# Antibody side chains on an acidic face of a Clostridium botulinum phage protein

The site on this Clostridium botulinum phage protein poses a mixed chemical problem. Its helices and a neighbouring strand present many carboxylates, interspersed with nonpolar side chains. A binder has to cover the nonpolar surface without leaving nearby charges stripped of water and unpaired. All structures and binding outcomes described here come from computation, not measurement.

Target sequence: MNMKKCTYVAILTQDLECGGYCITFPDFKGCITEGDDIADAYYMAHDALELHLTGMLEDGDEIPSPTDLKDIKLEKGQYTMIVQVEV

Starting antibody Fv: VH: EVQLQQSGPELVKPGASVKMSCKASGYTFTKQYIHWVKQKPGQGLEWIGFINPSNGITKYNEKFKGKATLTSDKSSSTAYMELSSLTSKDSAVYYCARLLTWSRPNTYWGQGTTLTVSS VL: DVLMTQTPLSLPVSLGDQASISCRSSQSAGGYDGIGFFEWYLQKPGQSPKLLIYKDSIRASGVPDRFSGSGSGTDFTLKISRVEAEDLGVYYCFQFRGYQVTFGGGTKLEIK

HC and LC mark heavy- and light-chain residues, numbered sequentially along each chain; residues without a prefix belong to the target. Each round modifies the parent sequence, the best design so far, and is compared with it.

## The light-chain loops and CDR-H1

Round 1 tests LC Y99->N, which scores far below the parent sequence. The CDR-L3 tyrosine lies against E34 and M44, whereas the asparagine variant yields no reliable binding pose. A small amide probably cannot cover the surface that the ring does.

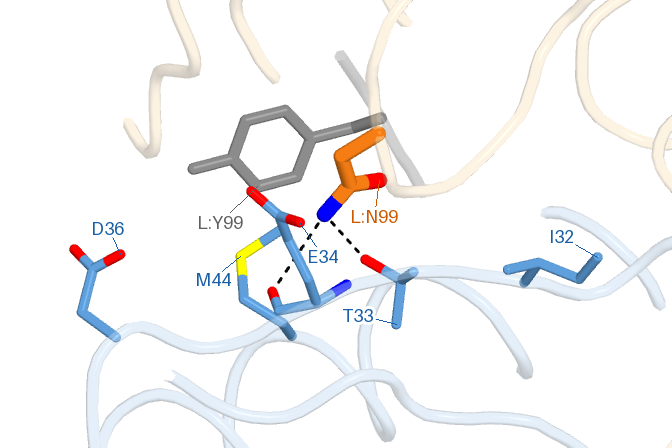
LC Y99->N near target I32, T33, E34, D36 and M44, with the old side chain gray, the new one orange and target residues blue. Here and below, any dashes link polar atoms that lie close in one sampled model; only those that persist from model to model count as bonds in the text.

In round 2, HC Q32->F + LC G31->V scores above the parent sequence, and both replacements are kept. In CDR-H1, the glutamine only grazes L51, while phenylalanine rests on L51 and T54, a plausible nonpolar match. In CDR-L1, valine brushes I32 where glycine had no stable contact. LC Y32 and LC I35 also gain packing, although HC S103 loses its hydrogen bond to D59. Neither replacement can be credited alone.

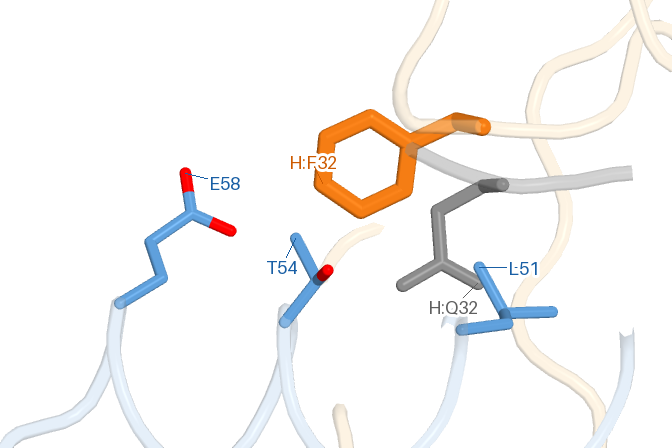
HC Q32->F beside target L51, T54 and E58.

## CDR-H2 and CDR-H3

Round 3, HC K59->H + HC R104->N, falls far below the parent sequence. In CDR-H2, HC K59 forms salt bridges with D36 and D40 and packs against M44. In CDR-H3, HC R104 pairs with D59 and D61 and touches M56. The variant cannot be placed with confidence, perhaps because both long cations give way to shorter, largely neutral residues.

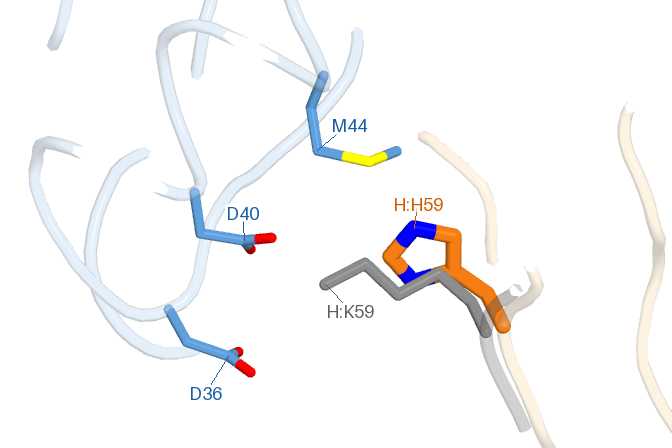
HC K59->H near target D36, D40 and M44.

HC T101->P scores above the parent sequence in round 4 and is carried forward. Neither residue makes a lasting target contact, so contacts do not explain the gain. Proline restricts the backbone and may hold CDR-H3 in a suitable shape.

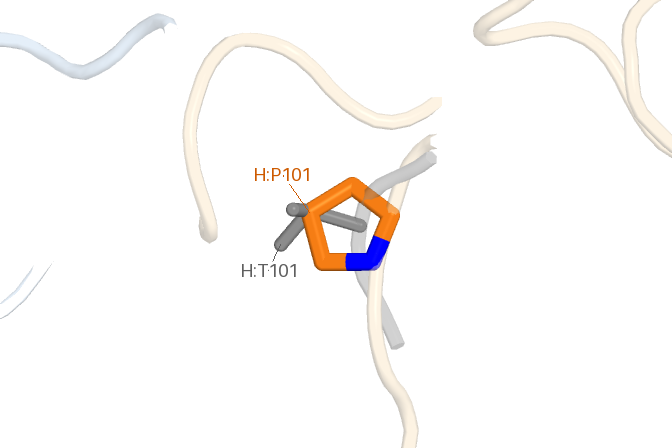
HC T101->P, with no target residue close enough to be drawn.

## Around the target strand

Round 5 combines HC I57->R + LC G98->S + LC Y99->N and scores below the parent sequence. The CDR-H2 arginine keeps isoleucine's contact with Y43 and adds a salt bridge to D40. LC G98 and LC Y99 only skim I32 and T33 in this parent; their replacements both hydrogen-bond to E34, and the asparagine meets M44. However, the pose shifts, and HC N55 loses its bond to D47, HC K59 its packing on M44 and HC W102 its packing on G30. The new contacts apparently do not repay the cost.

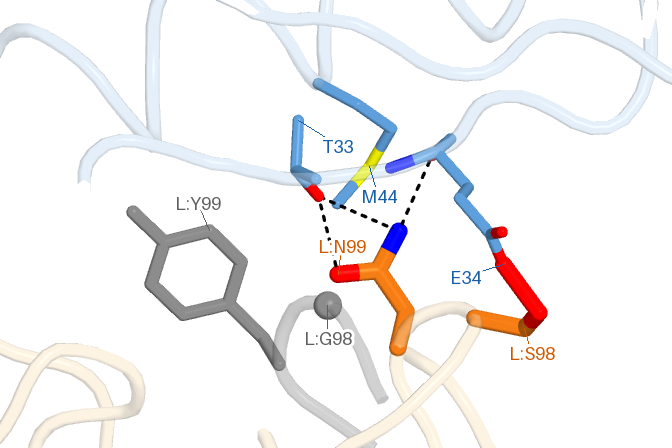
LC Y99->N and LC G98->S near target T33, E34 and M44, with the old binder laid onto the new pose.

The round 6 variant, HC W102->F + LC S28->L + LC F37->M, also comes in below the parent sequence. The CDR-H3 tryptophan spans K29, G30 and H52, but the smaller ring reaches only G30. Methionine gives up the contact of LC F37 with I32, and LC position 28 stays clear of the target. Reduced aromatic coverage is a likely cause, despite a new hydrogen bond from HC N106 to E58.

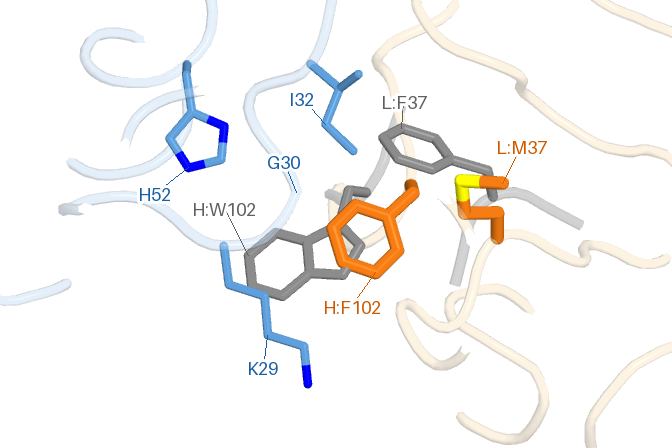
HC W102->F and LC F37->M near target K29, G30, I32 and H52.

With LC Y32->F + LC F37->A + LC Y99->F, round 7 scores far below the parent sequence. LC F32 preserves the packing on I32, and LC F99 gains packing on T33, D47, A48 and L51. Alanine, however, loses the contact of LC F37 with I32, and the HC N55 bond to D47 and HC R98 salt bridge to E58 disappear. Removing the ring from LC position 37 may be costly, but neither this round nor the previous one isolates it.

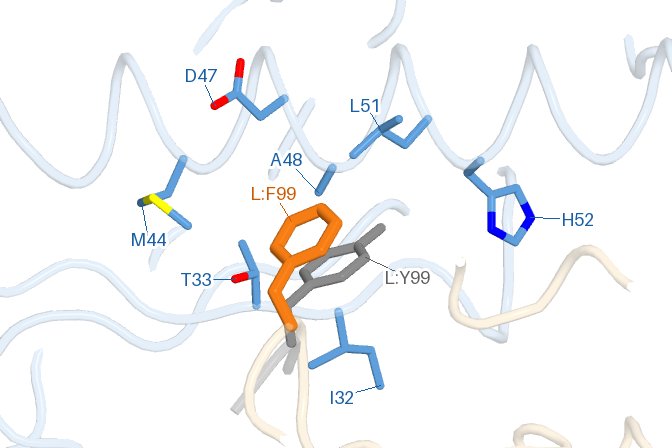
LC Y99->F among target I32, T33, M44, D47, A48, L51 and H52.

In round 8, LC I35->R drops far below the parent sequence. The CDR-L1 isoleucine sits against K29 and I32. Arginine instead touches T24 and forms a backbone-to-backbone hydrogen bond with G30. Although the target is acidic overall, this spot seems to suit a compact nonpolar group, and a cation near K29 may be repelled.

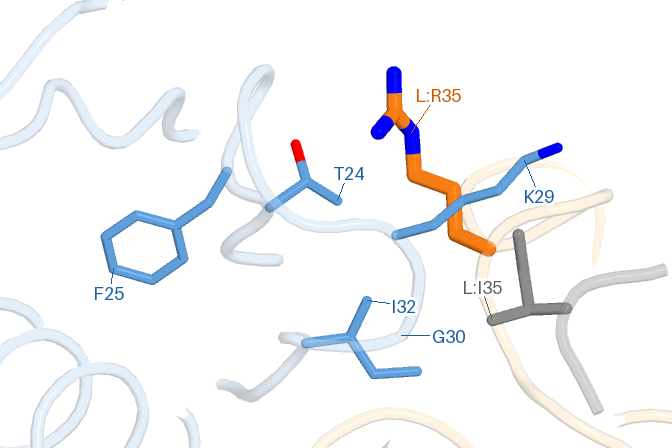
LC I35->R near target T24, K29, G30 and I32.

LC G98->D, in round 9, scores far below the parent sequence. Glycine makes only glancing contact with I32 and T33, and the aspartate variant has no dependable pose. A carboxylate close to E34 probably brings repulsion as well as crowding.

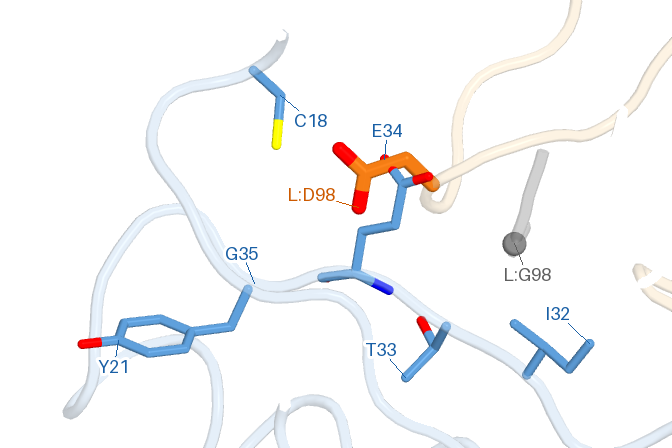
LC G98->D near target I32, T33, E34 and G35, with the variant laid onto the earlier design's pose.

## The helical carboxylates

Round 10 introduces HC N55->Y and scores below the parent sequence. The CDR-H2 asparagine hydrogen-bonds to D47, while tyrosine only brushes H46 and D47. The bulky ring appears to offer little packing in exchange for the lost bond.

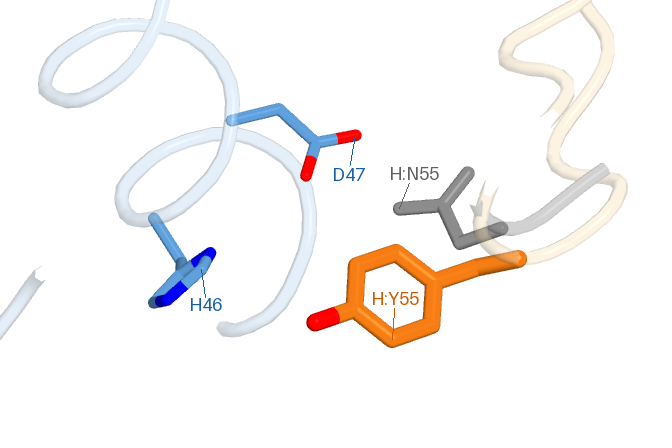
HC N55->Y beside target H46 and D47.

For HC R104->D in round 11, the score is far below that of the parent sequence. Arginine packs against D59 and pairs with its charge; with aspartate, no convincing complex is predicted. The reversal presumably turns attraction into repulsion next to E58 and D59.

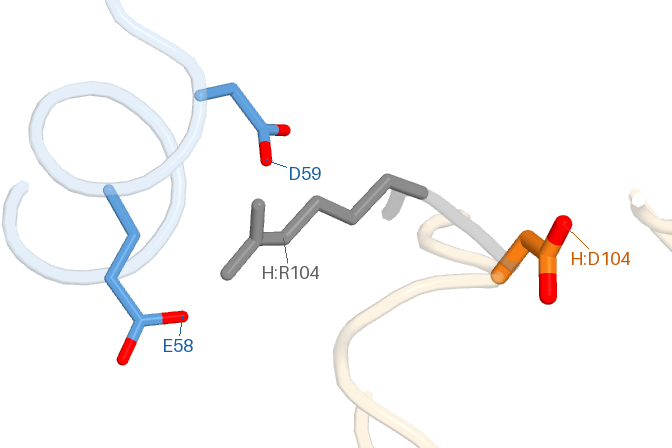
HC R104->D near target E58 and D59, with the variant laid onto the earlier design's pose.

Round 12, HC R104->N + LC V31->P, likewise lands far below the parent sequence. Asparagine scarcely reaches D59 and forms no salt bridge. Proline keeps valine's contact with C22 but loses I32. The result fits a preference for a long cation at HC position 104, though proline may also distort CDR-L1.

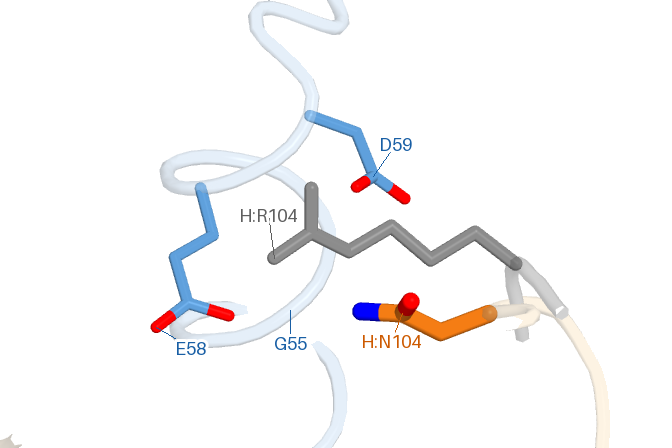
HC R104->N near target G55, E58 and D59.

## Across the heavy- and light-chain contacts

In round 13, HC W102->L + LC R97->L + LC G98->N scores far below the parent sequence. The tryptophan covers K29, G30 and H52, LC R97 lightly touches E34, and LC G98 skims the same strand. The variant's pose is too uncertain to assign contacts. Lost ring area, lost charge and crowding by asparagine could each contribute.

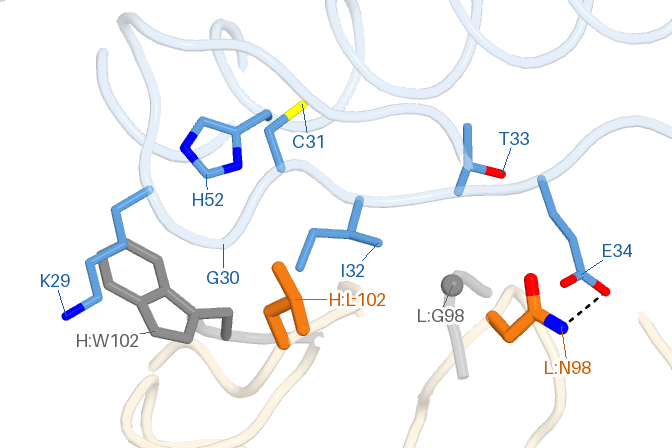
HC W102->L and LC G98->N near target K29, G30, I32, T33, E34 and H52.

HC K59->H + LC Y32->H leaves round 14 far below the parent sequence, again without a trustworthy pose. The replacements remove the lysine that bridges D36 and D40 and the tyrosine that rests on I32. Histidine is shorter than lysine, mostly uncharged and more polar than tyrosine, so it may serve neither role.

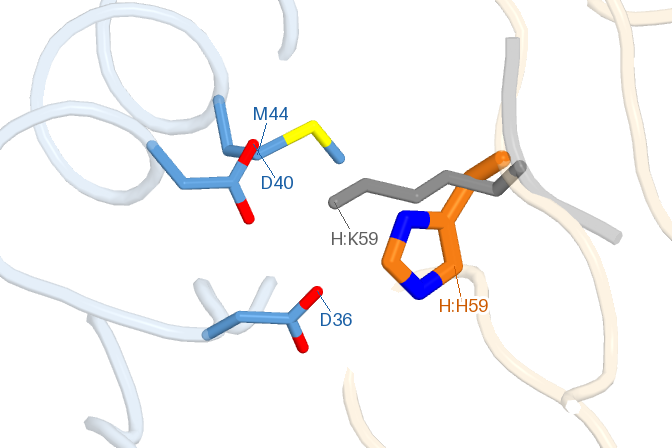
HC K59->H near target D36, D40 and M44.

Round 15 pairs HC K59->Y + LC S28->D and scores far below the parent sequence. Tyrosine retains none of the lysine's contacts with D36, D40 and M44. LC position 28 touches the target in neither form, although aspartate adds negative charge near an acidic protein. The lost salt bridges are the likelier cause, consistent with both histidine variants at HC position 59.

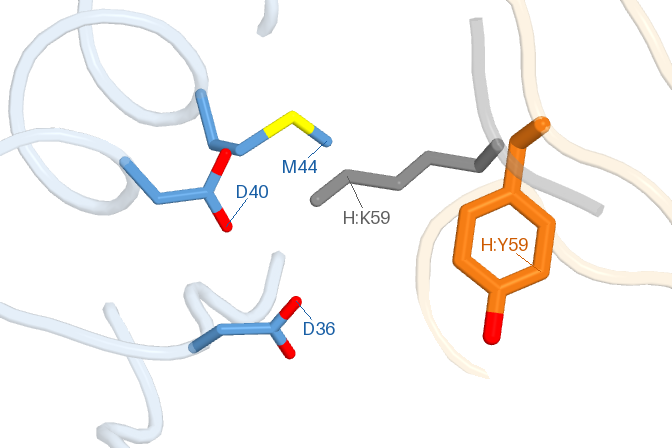
HC K59->Y near target D36, D40 and M44.

In round 16, HC I57->R + HC R104->K + LC G98->S scores above the parent sequence, and all three are adopted. HC R57 packs on Y43 as isoleucine did. HC K104 stays against D59, with a backbone hydrogen bond in place of the salt bridge. LC S98 turns glycine's marginal contact into packing and hydrogen bonds with T33 and the backbone of E34, a fit that suits a small hydroxyl. HC K31 gains a bond to the E86 backbone, while HC N55 loses its bond to D47 and HC K59 leaves M44. Round 5 shares two of these replacements, suggesting that LC Y99->N hurt there, though the lysine here prevents a clean comparison.

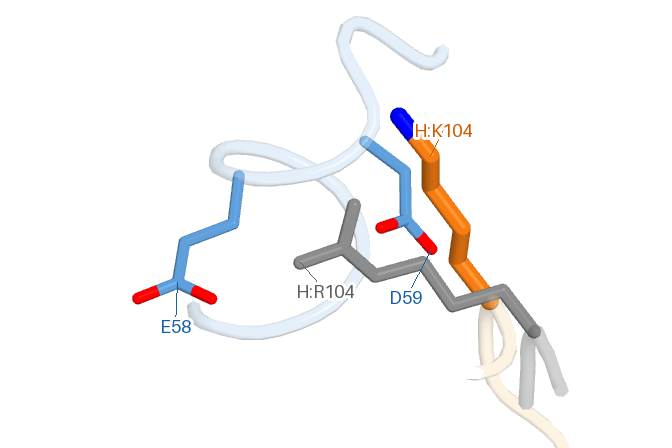
HC R104->K beside target E58 and D59.

Round 17, HC N55->H + LC Y99->N, scores far below the parent sequence. Both residues at HC position 55 merely graze D47. LC Y99 now packs on T33, A48 and L51, whereas asparagine bonds to D36 and the E34 backbone and touches M44. The pose moves, taking HC F32 off T54 and E58 and HC Y33 off L51. Together with round 1, this suggests that the ring helps seat the antibody.

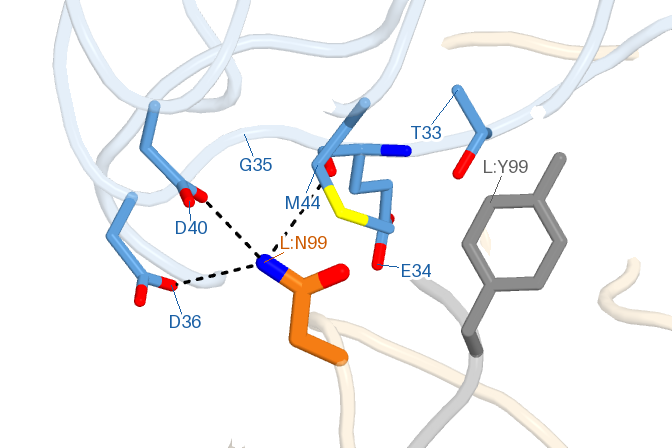
LC Y99->N near target T33, E34, D36, D40 and M44, with the old binder laid onto the new pose.

## The complex and the site's preferences

The best design is that of round 16, which scores far above the start and has a confidently modelled interface. It carries HC Q32->F + HC I57->R + HC T101->P + HC R104->K + LC G31->V + LC G98->S.

Final sequence: VH: EVQLQQSGPELVKPGASVKMSCKASGYTFTKFYIHWVKQKPGQGLEWIGFINPSNGRTKYNEKFKGKATLTSDKSSSTAYMELSSLTSKDSAVYYCARLLPWSKPNTYWGQGTTLTVSS VL: DVLMTQTPLSLPVSLGDQASISCRSSQSAGVYDGIGFFEWYLQKPGQSPKLLIYKDSIRASGVPDRFSGSGSGTDFTLKISRVEAEDLGVYYCFQFRSYQVTFGGGTKLEIK

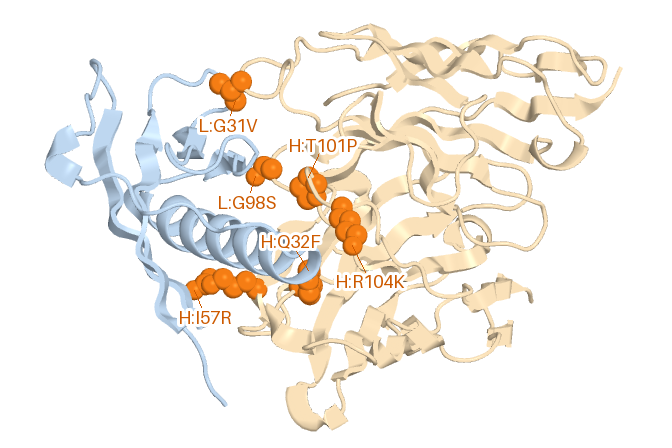
The whole final complex, with the target pale blue, the binder pale orange and side chains that differ from the start as orange spheres.

The predictions favor broad rings over the helices and adjoining loop: HC F32, HC Y33 and LC Y99 around L51, and HC W102 across K29, G30 and H52. Target I32 is best covered by LC Y32, LC I35 and LC F37. Long cations are favored at HC position 59, facing D36 and D40, and at HC position 104, facing D59, although the preference at position 59 rests on combined replacements. HC K31 and HC R98 pair with E50 and E58, and HC Y33 and HC N52 hydrogen-bond to D47, but these residues were never varied. A small serine fits LC position 98, and proline is favored at HC position 101.

The predictions disfavor acids at HC position 104 or LC position 98, arginine at LC position 35, tyrosine at HC position 55, and trading the ring of LC Y99 for a small amide, even when that creates new hydrogen bonds.